# Nanobody mutations at the interface with a response regulatory domain

The target is a bacterial response regulatory domain-containing protein.

Target sequence: MNHKAVPLKRIMCVEDDEDIRQILEIALQHIGQFEILLCENGERALQQVNNFQPDLIMLDVMMPVMDGPSTLTALREIPGGKEIPVIFMTAKVQPSEIKHYLSLGALDVIAKPFDPMTLPQQIETIWGKALRQD

Starting nanobody, numbered sequentially along the chain: EVQLVESGGGVVQPGGSLRLSCAASGFTFTILGMYWYRQAAGIERELIASIAIVDFIKYVDSVKGRFTISRDNSENTMYLQMNSLRAEDTGLYYCATLSWSPEEYLKVWGQGTLVTVSS

Co-folded model of the target and the binder:
């Protein structure tokens, strides 16, 4: 399974809060040195997914108008978005809520507030785990 | 209590220079980034320069080459050196910090310092 590593390079982040988008930029682009695209809402993510071609989408659960689960559903309707792994970000980490998000097909759920200094390693661990399960 | 105090604003002729300072105090959280915003009358605040914890610096296009952000960690002070000032640079300049802890993210704003560029 792991004869050929699949590097994580391009991450799309969908987050309506400007402050959290600034934190994601610091954590992933500046510290983690990923190539990122920050989308302020689900509609923008749908418009950009085919052009950006992310390896991974990080998706806030609670957003106005179009929430994280709805955005995921819409992404799966698009050929370019159908296969891209998703990690949800949420302030609500009760076991039943986490089970729900995983049942939607997410790789994992990351609690907010996440540690921007360790977020890149956390994501790489999730990514490596997903590759081993294939 | 966390406080940000801007200083260095004033009246200057076109082509002139000003140096803004933002002194931070009372922080118990890790500061991830420090930011300069400006607000002209009747317009929303605009982010114009930022410096992140790993010394990554960004500017909006309208100030690139004219403004320089820097930081003195020994004094918890951020600076904005503004050269070649133009009338459109007139406005209220705010500093802001973004920090985090396991419990919360925190955005803190200063009160602002006025910059007026006029003949």
């Amino acid at each position: 399974m792991n004869h050929k590593a699949v590097p994580l390079k391009r991450i799309m982040c969908v987050e309506d809060d400007e402050d959290i988008r600034q934190i994601l930029e610091i954590a992933l682009q500046h510290i983690g040195q990923f190539e990122i695209l920050l989308c302020e809402n689900g509609e923008r993510a749908l418009q950009q997914v085919n052009n950006f071609q992310p390896d991974l989408i990080m998706l806030d659960v609670m957003m106005p108008v179009m929430d994280g689960p709805s955005t995921l559903t819409a992404l799966r309707e698009i050929p370019g978005g159908k296969e891209i792994p998703v990690i949800f970000m949420t302030a609500k980490v009760q076991p039943s809520e986490i089970k729900h998000y995983l049942s939607l097909g997410a790789l994992d759920v990351i609690a907010k507030p996440f540690d921007p200094m360790t977020l890149p390693q956390q994501i790489e661990t999730i990514w490596g785990k997903a590759l081993r399960q294939d | 209590e966390v406080q940000l105090v801007e200083s260095g604003g004033g009246v200057v002729q076109p082509g002139g220079s000003l140096r803004l300072s933002c002194a931070a105090s009372g922080f118990t959280f890790t500061i991830l980034g420090m930011y300069w915003y400006r607000q002209a009358a009747g317009i929303e605040r605009e982010l114009i320069a930022s410096i992140a914890i790993v010394d990554f610096i960004k500017y909006v296009d309208s100030v690139k080459g004219r403004f320089t952000i820097s930081r003195d960690n020994s004094e918890n002070t951020m600076y904005l050196q503004m050269n070649s000032l133009r009338a459109e640079d007139t406005g209220l300049y705010y500093c802001a910090t973004l920090s985090w802890s396991p419990e919360e993210y925190l955005k803190v704003w200063g009160q602002g310092t006025l910059v007026t560029v006029s003949s």

Every structure and every change in binding described here is a computational prediction, not a measurement.

## Trial 1: W100H

W100H is predicted to bind worse than the starting design, which remains the parent. In the binder's CDR3, W100 lies against the target loop at F114, D115 and P116. Histidine keeps D115 and P116 but loses F114, and binder Y105 also stops packing against F114. The smaller, more polar ring probably covers this loop less well.

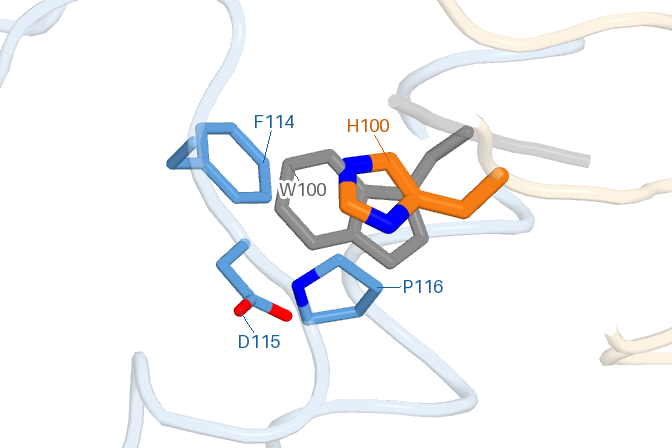
W100H beside target F114, D115 and P116, with the old side chain gray, the new one orange and target residues blue. Only one of the repeated predictions is pictured each time, with dashes for its possible hydrogen bonds; the text follows the consensus of the predictions, so the two can differ.

## Trial 2: G33I

With G33I the modelled interaction gets stronger, and this variant becomes the parent. Glycine at this CDR1 position only grazes target I26, whereas isoleucine rests against Q22 and I26, plausibly filling a gap beside the helix. Nearby, binder Y35 takes over from Y37 in hydrogen bonding to target Q22 and also bonds to D19.

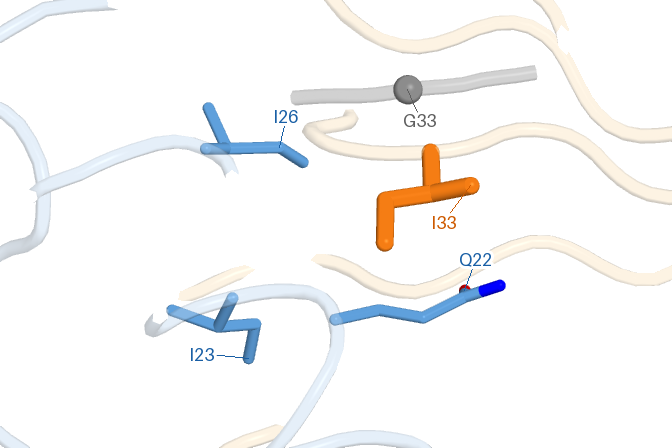
G33I with target Q22, I23 and I26.

## Trial 3: L32T+L98I

L32T+L98I is predicted to bind far worse than the parent. In CDR1, L32 spans target I23 and P116, but the shorter, polar threonine reaches only P116. In CDR3, isoleucine keeps leucine's contacts with target D19 and I23, while binder Y35 loses its bond to D19. Reduced hydrophobic contact at position 32 is a likely cause, though neither mutation is tested alone.

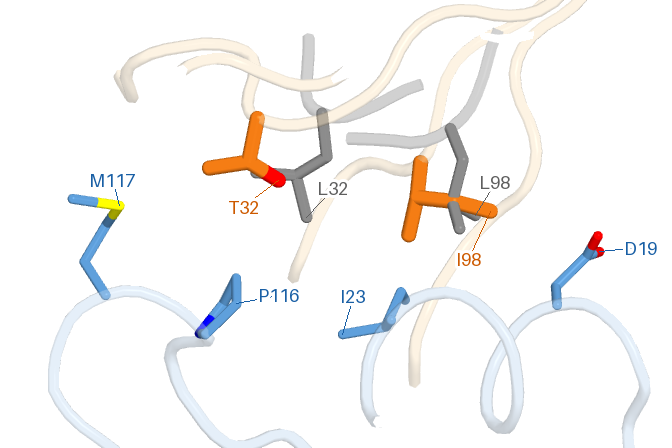
L32T+L98I with target D19, I23, P116 and M117.

## Trial 4: S50G+W100L

The modelled interaction gets weaker with S50G+W100L. Position 50 in CDR2 has no lasting contact with the target either way. W100, however, covers target P113 through P116 and hydrogen bonds to the backbone of P113 and F114. Leucine lacks both the broad ring and its NH donor, and touches only P113. That may explain the result, although binder Y35's hydrogen bonds and K58's salt bridge to target E25 also disappear.

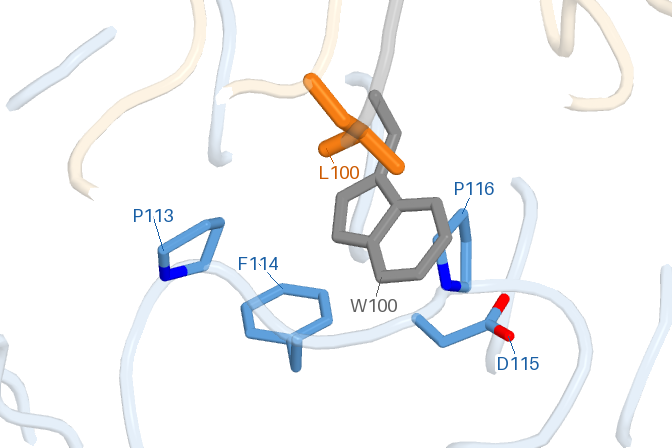
W100L with target P113, F114, D115 and P116.

## Trial 5: F56K+L98V

F56K+L98V is predicted to bind worse. Lysine in CDR2 keeps phenylalanine's contact with target H30 but not E25, and V98 still meets target D19 and I23. Elsewhere in the binder, K58 loses its salt bridge and W100 loses part of its hold on the target loop. These losses seem to outweigh new packing by binder F29 against that loop.

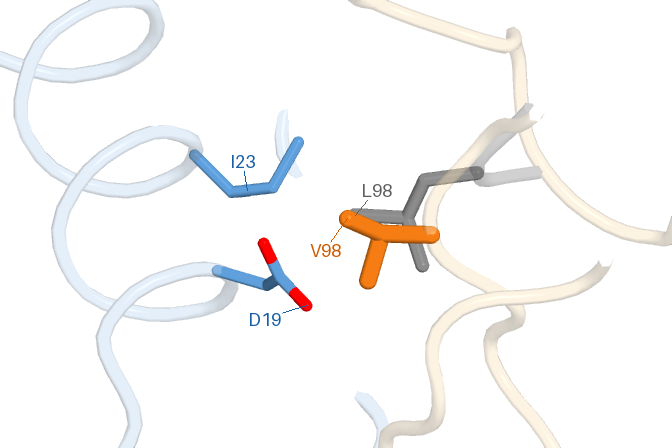
L98V with target D19 and I23.

## Trial 6: Y35T

Y35T leaves predicted binding about the same, so the parent stays. The CDR1 tyrosine hydrogen bonds to target D19 and Q22, while threonine hardly reaches Q22. Those bonds apparently add little, perhaps because water can satisfy the same polar groups.

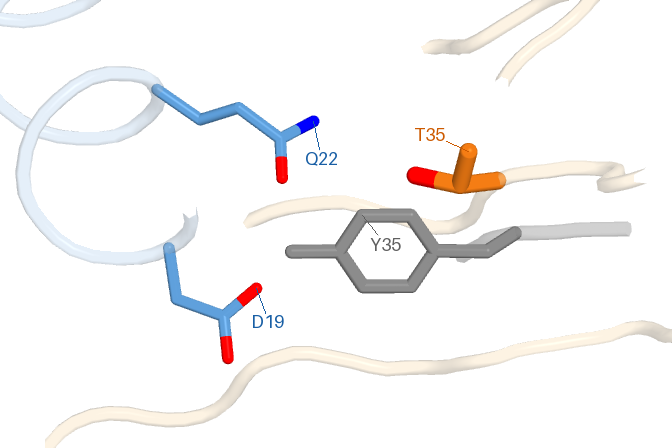
Y35T with target D19 and Q22.

## Trial 7: Y35E+P102Q

Y35E+P102Q weakens the modelled interaction. Glutamate gives up tyrosine's bonds to target D19 and Q22, and glutamine in CDR3 loses proline's faint contact with target P113. Binder K107 also stops packing against D19. Since Y35T sheds the same bonds harmlessly, a negative charge near D19 or a loop no longer stiffened by proline is a likelier explanation.

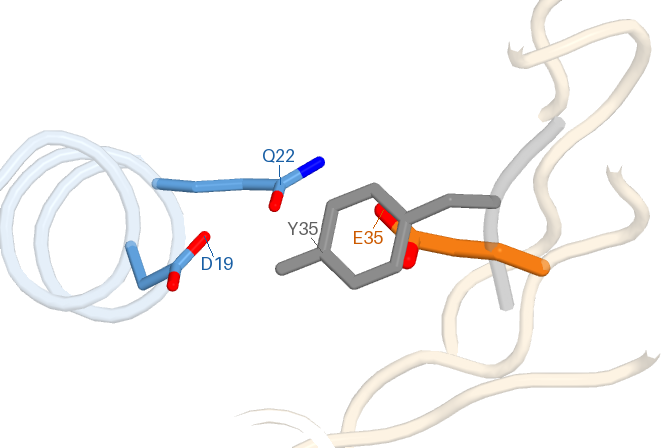
Y35E with target D19 and Q22.

## Trial 8: A52D+F56L

A52D+F56L is predicted to bind far better, and both CDR2 mutations join G33I in the parent. Aspartate keeps alanine's contact with target I26 and adds a hydrogen bond to H30, whose imidazole is a natural partner for a carboxylate. L56 stays against H30 but leaves E25. Binder I53 now meets target M117 and L98 meets Q22, while Y35's bonds vanish. The bond to H30 is an attractive explanation, but the gain belongs to the pair.

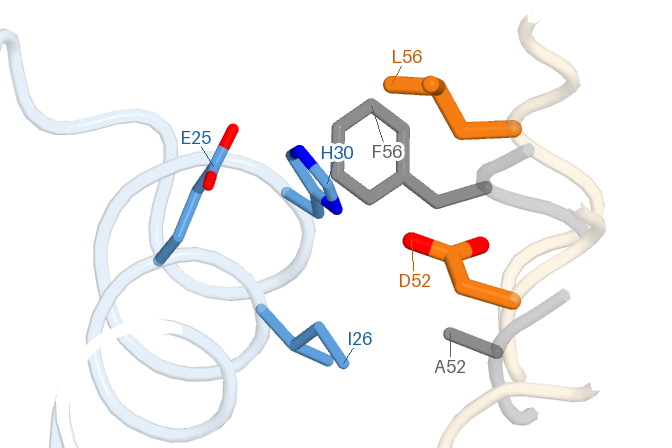
A52D+F56L with target E25, I26 and H30.

## Trial 9: D52I+W100L

With D52I+W100L, predicted binding is far worse. The nanobody cannot be placed reliably on the target, so its new contacts are unknown. In the parent, D52 bonds to target H30 and W100 to the backbone of target F114. Neither replacement side chain can hydrogen bond, so the pair may undo anchors on both the helix and the loop.

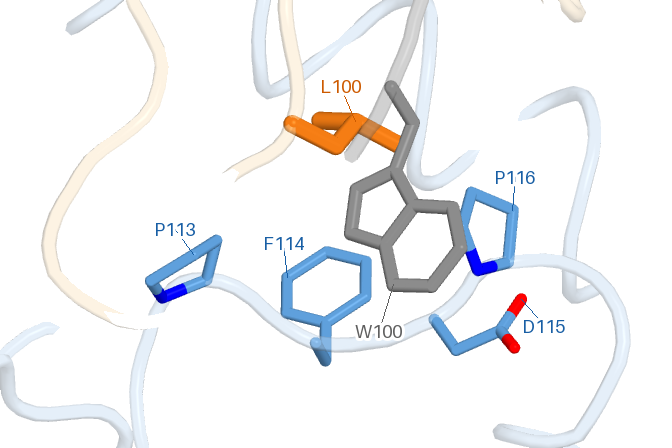
W100L with target P113, F114, D115 and P116.

## Trial 10: V54N+L98M

The modelled interaction gets much weaker with V54N+L98M. V54 in CDR2 sits against target H30, whereas the polar asparagine only brushes H30 and I31. M98 retains target D19 and I23 but loses Q22, as binder I33 also does. Packing along the helix appears to loosen, and a restored bond from binder Y35 to Q22 does not compensate. Either mutation could be responsible.

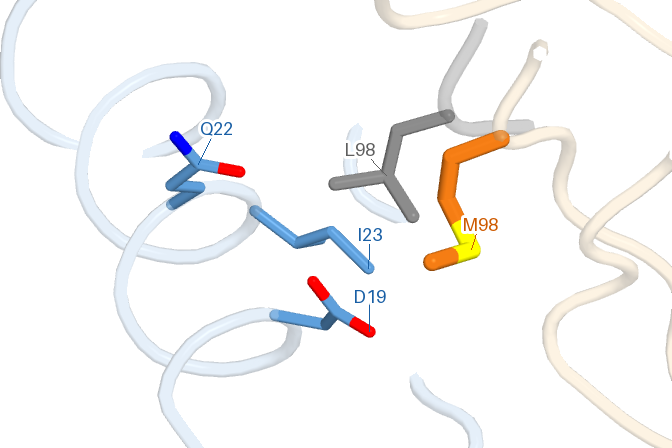
L98M with target D19, Q22 and I23.

## Trial 11: I33A+I53L

I33A+I53L is predicted to bind far worse. Alanine loses isoleucine's contact with target Q22 and scarcely reaches I26, while L53 in CDR2 keeps the contact with target M117. Reopening the gap at position 33 would fit the G33I result, though the altered branching at 53 may contribute too.

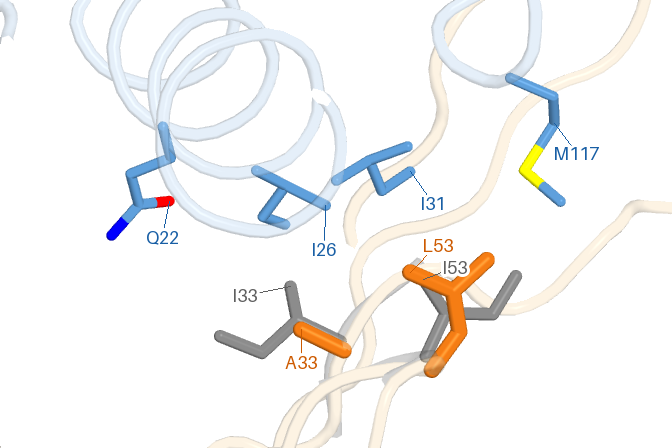
I33A+I53L with target Q22, I26, I31 and M117.

## Trial 12: L32K

L32K makes the modelled interaction much weaker, leaving no trustworthy bound arrangement to inspect. The parent's leucine lies against target I23 and P116, both nonpolar. Lysine would presumably have to shed water there with no opposite charge to repay the cost.

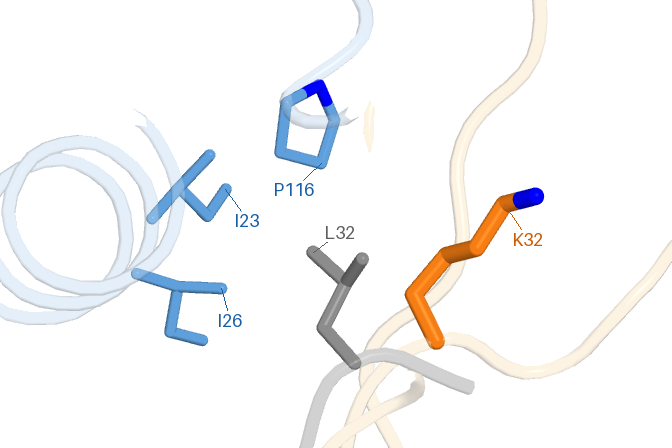
L32K with target I23, I26 and P116.

## Trial 13: S101Y

S101Y is predicted to bind worse. The CDR3 serine only skims target P113, and tyrosine finds no consistent contact. Its binder neighbour W100 loses the hydrogen bond to the backbone of target F114, suggesting that the bulky ring acts indirectly by shifting CDR3.

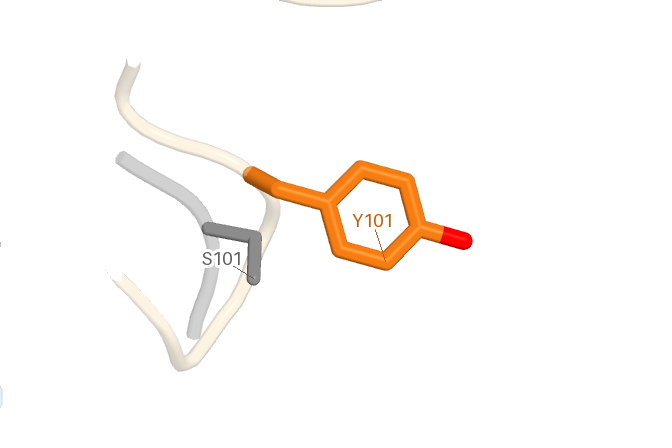
S101Y, with no target residue near enough to be drawn.

## Trial 14: I33K+L56V

Predicted binding is essentially unchanged by I33K+L56V, and the parent is kept. Like isoleucine, K33 lies against target I26, but it hydrogen bonds to Q22 instead of packing there. V56 preserves the contact with target H30. Lysine's long hydrocarbon stem may stand in for isoleucine while its charged tip finds a polar partner.

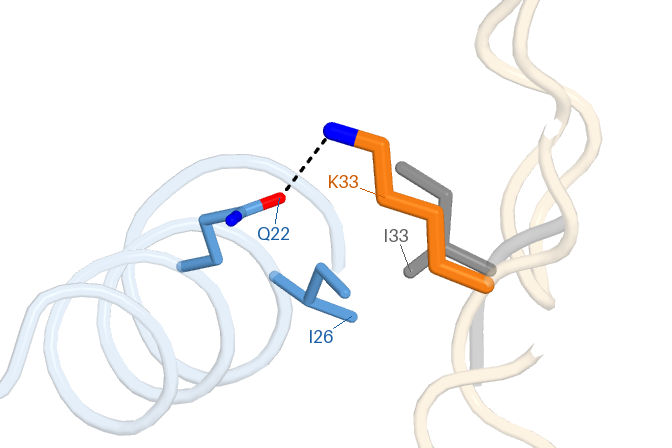
I33K with target Q22 and I26.

## Trial 15: F29H+L32V

F29H+L32V is predicted to bind better, and both CDR1 mutations are carried forward. Neither residue at position 29 makes a persistent target contact. V32 keeps leucine's contacts with target I23 and P116 and adds I26, while binder V54 gains target I31. The compact valine may let the nanobody settle closer to the helix, but an indirect effect of F29H cannot be excluded.

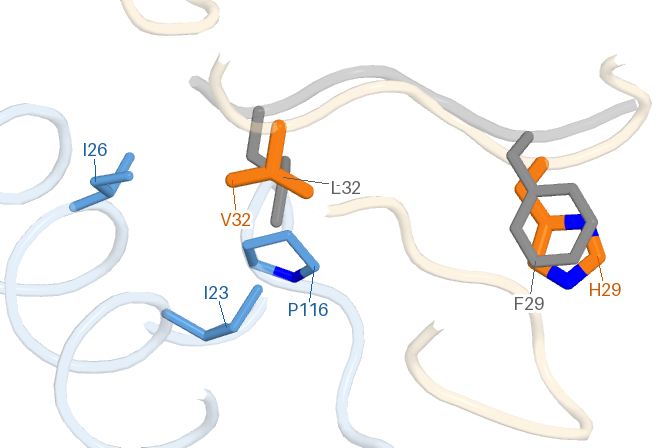
F29H+L32V with target I23, I26 and P116.

## The final design: F29H+L32V+G33I+A52D+F56L

This combination ranks best in the series. It is predicted to bind far better than the start, and its interface is modelled with confidence.

Final sequence: EVQLVESGGGVVQPGGSLRLSCAASGFTHTIVIMYWYRQAAGIERELIASIDIVDLIKYVDSVKGRFTISRDNSENTMYLQMNSLRAEDTGLYYCATLSWSPEEYLKVWGQGTLVTVSS

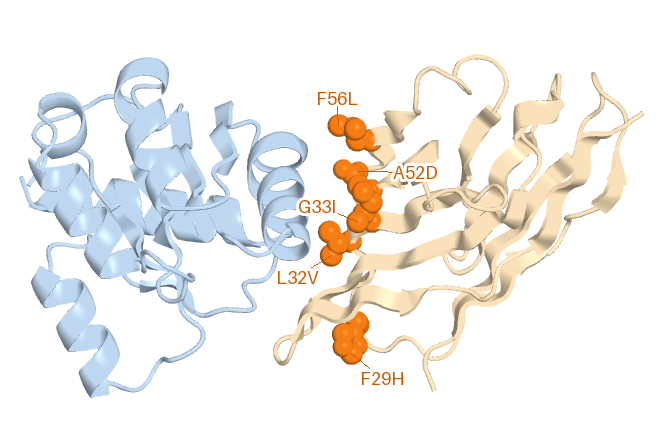
The final complex, with the target pale blue, the binder pale orange and side chains that differ from the start as orange spheres.

## What this target wants from a binder

On the target's P113 to P116 loop, the predictions favor tryptophan at binder position 100, combining broad packing with backbone hydrogen bonds. Beside it, position 32 does best with an aliphatic residue, valine or leucine, spanning target I23 and P116.

Along the helix, they favor a side chain at binder position 33 long enough to reach target Q22 and I26, such as isoleucine or lysine. The best designs surround target H30 with a hydrogen-bonding aspartate at 52 and aliphatic residues at 54 and 56. They also keep I53 against target M117 and L98 against D19, Q22 and I23, although all five positions are varied only in pairs. Binder Y105 links helix and loop, and K58 and K107 form salt bridges to target E25 and D19, but none of these is tested by mutation.

The predictions argue against smaller residues at binder position 100, polar or charged ones at 32, tiny ones at 33 and a bulky ring at 101. Less certainly, they also disfavor asparagine at 54 and an acidic residue at 35.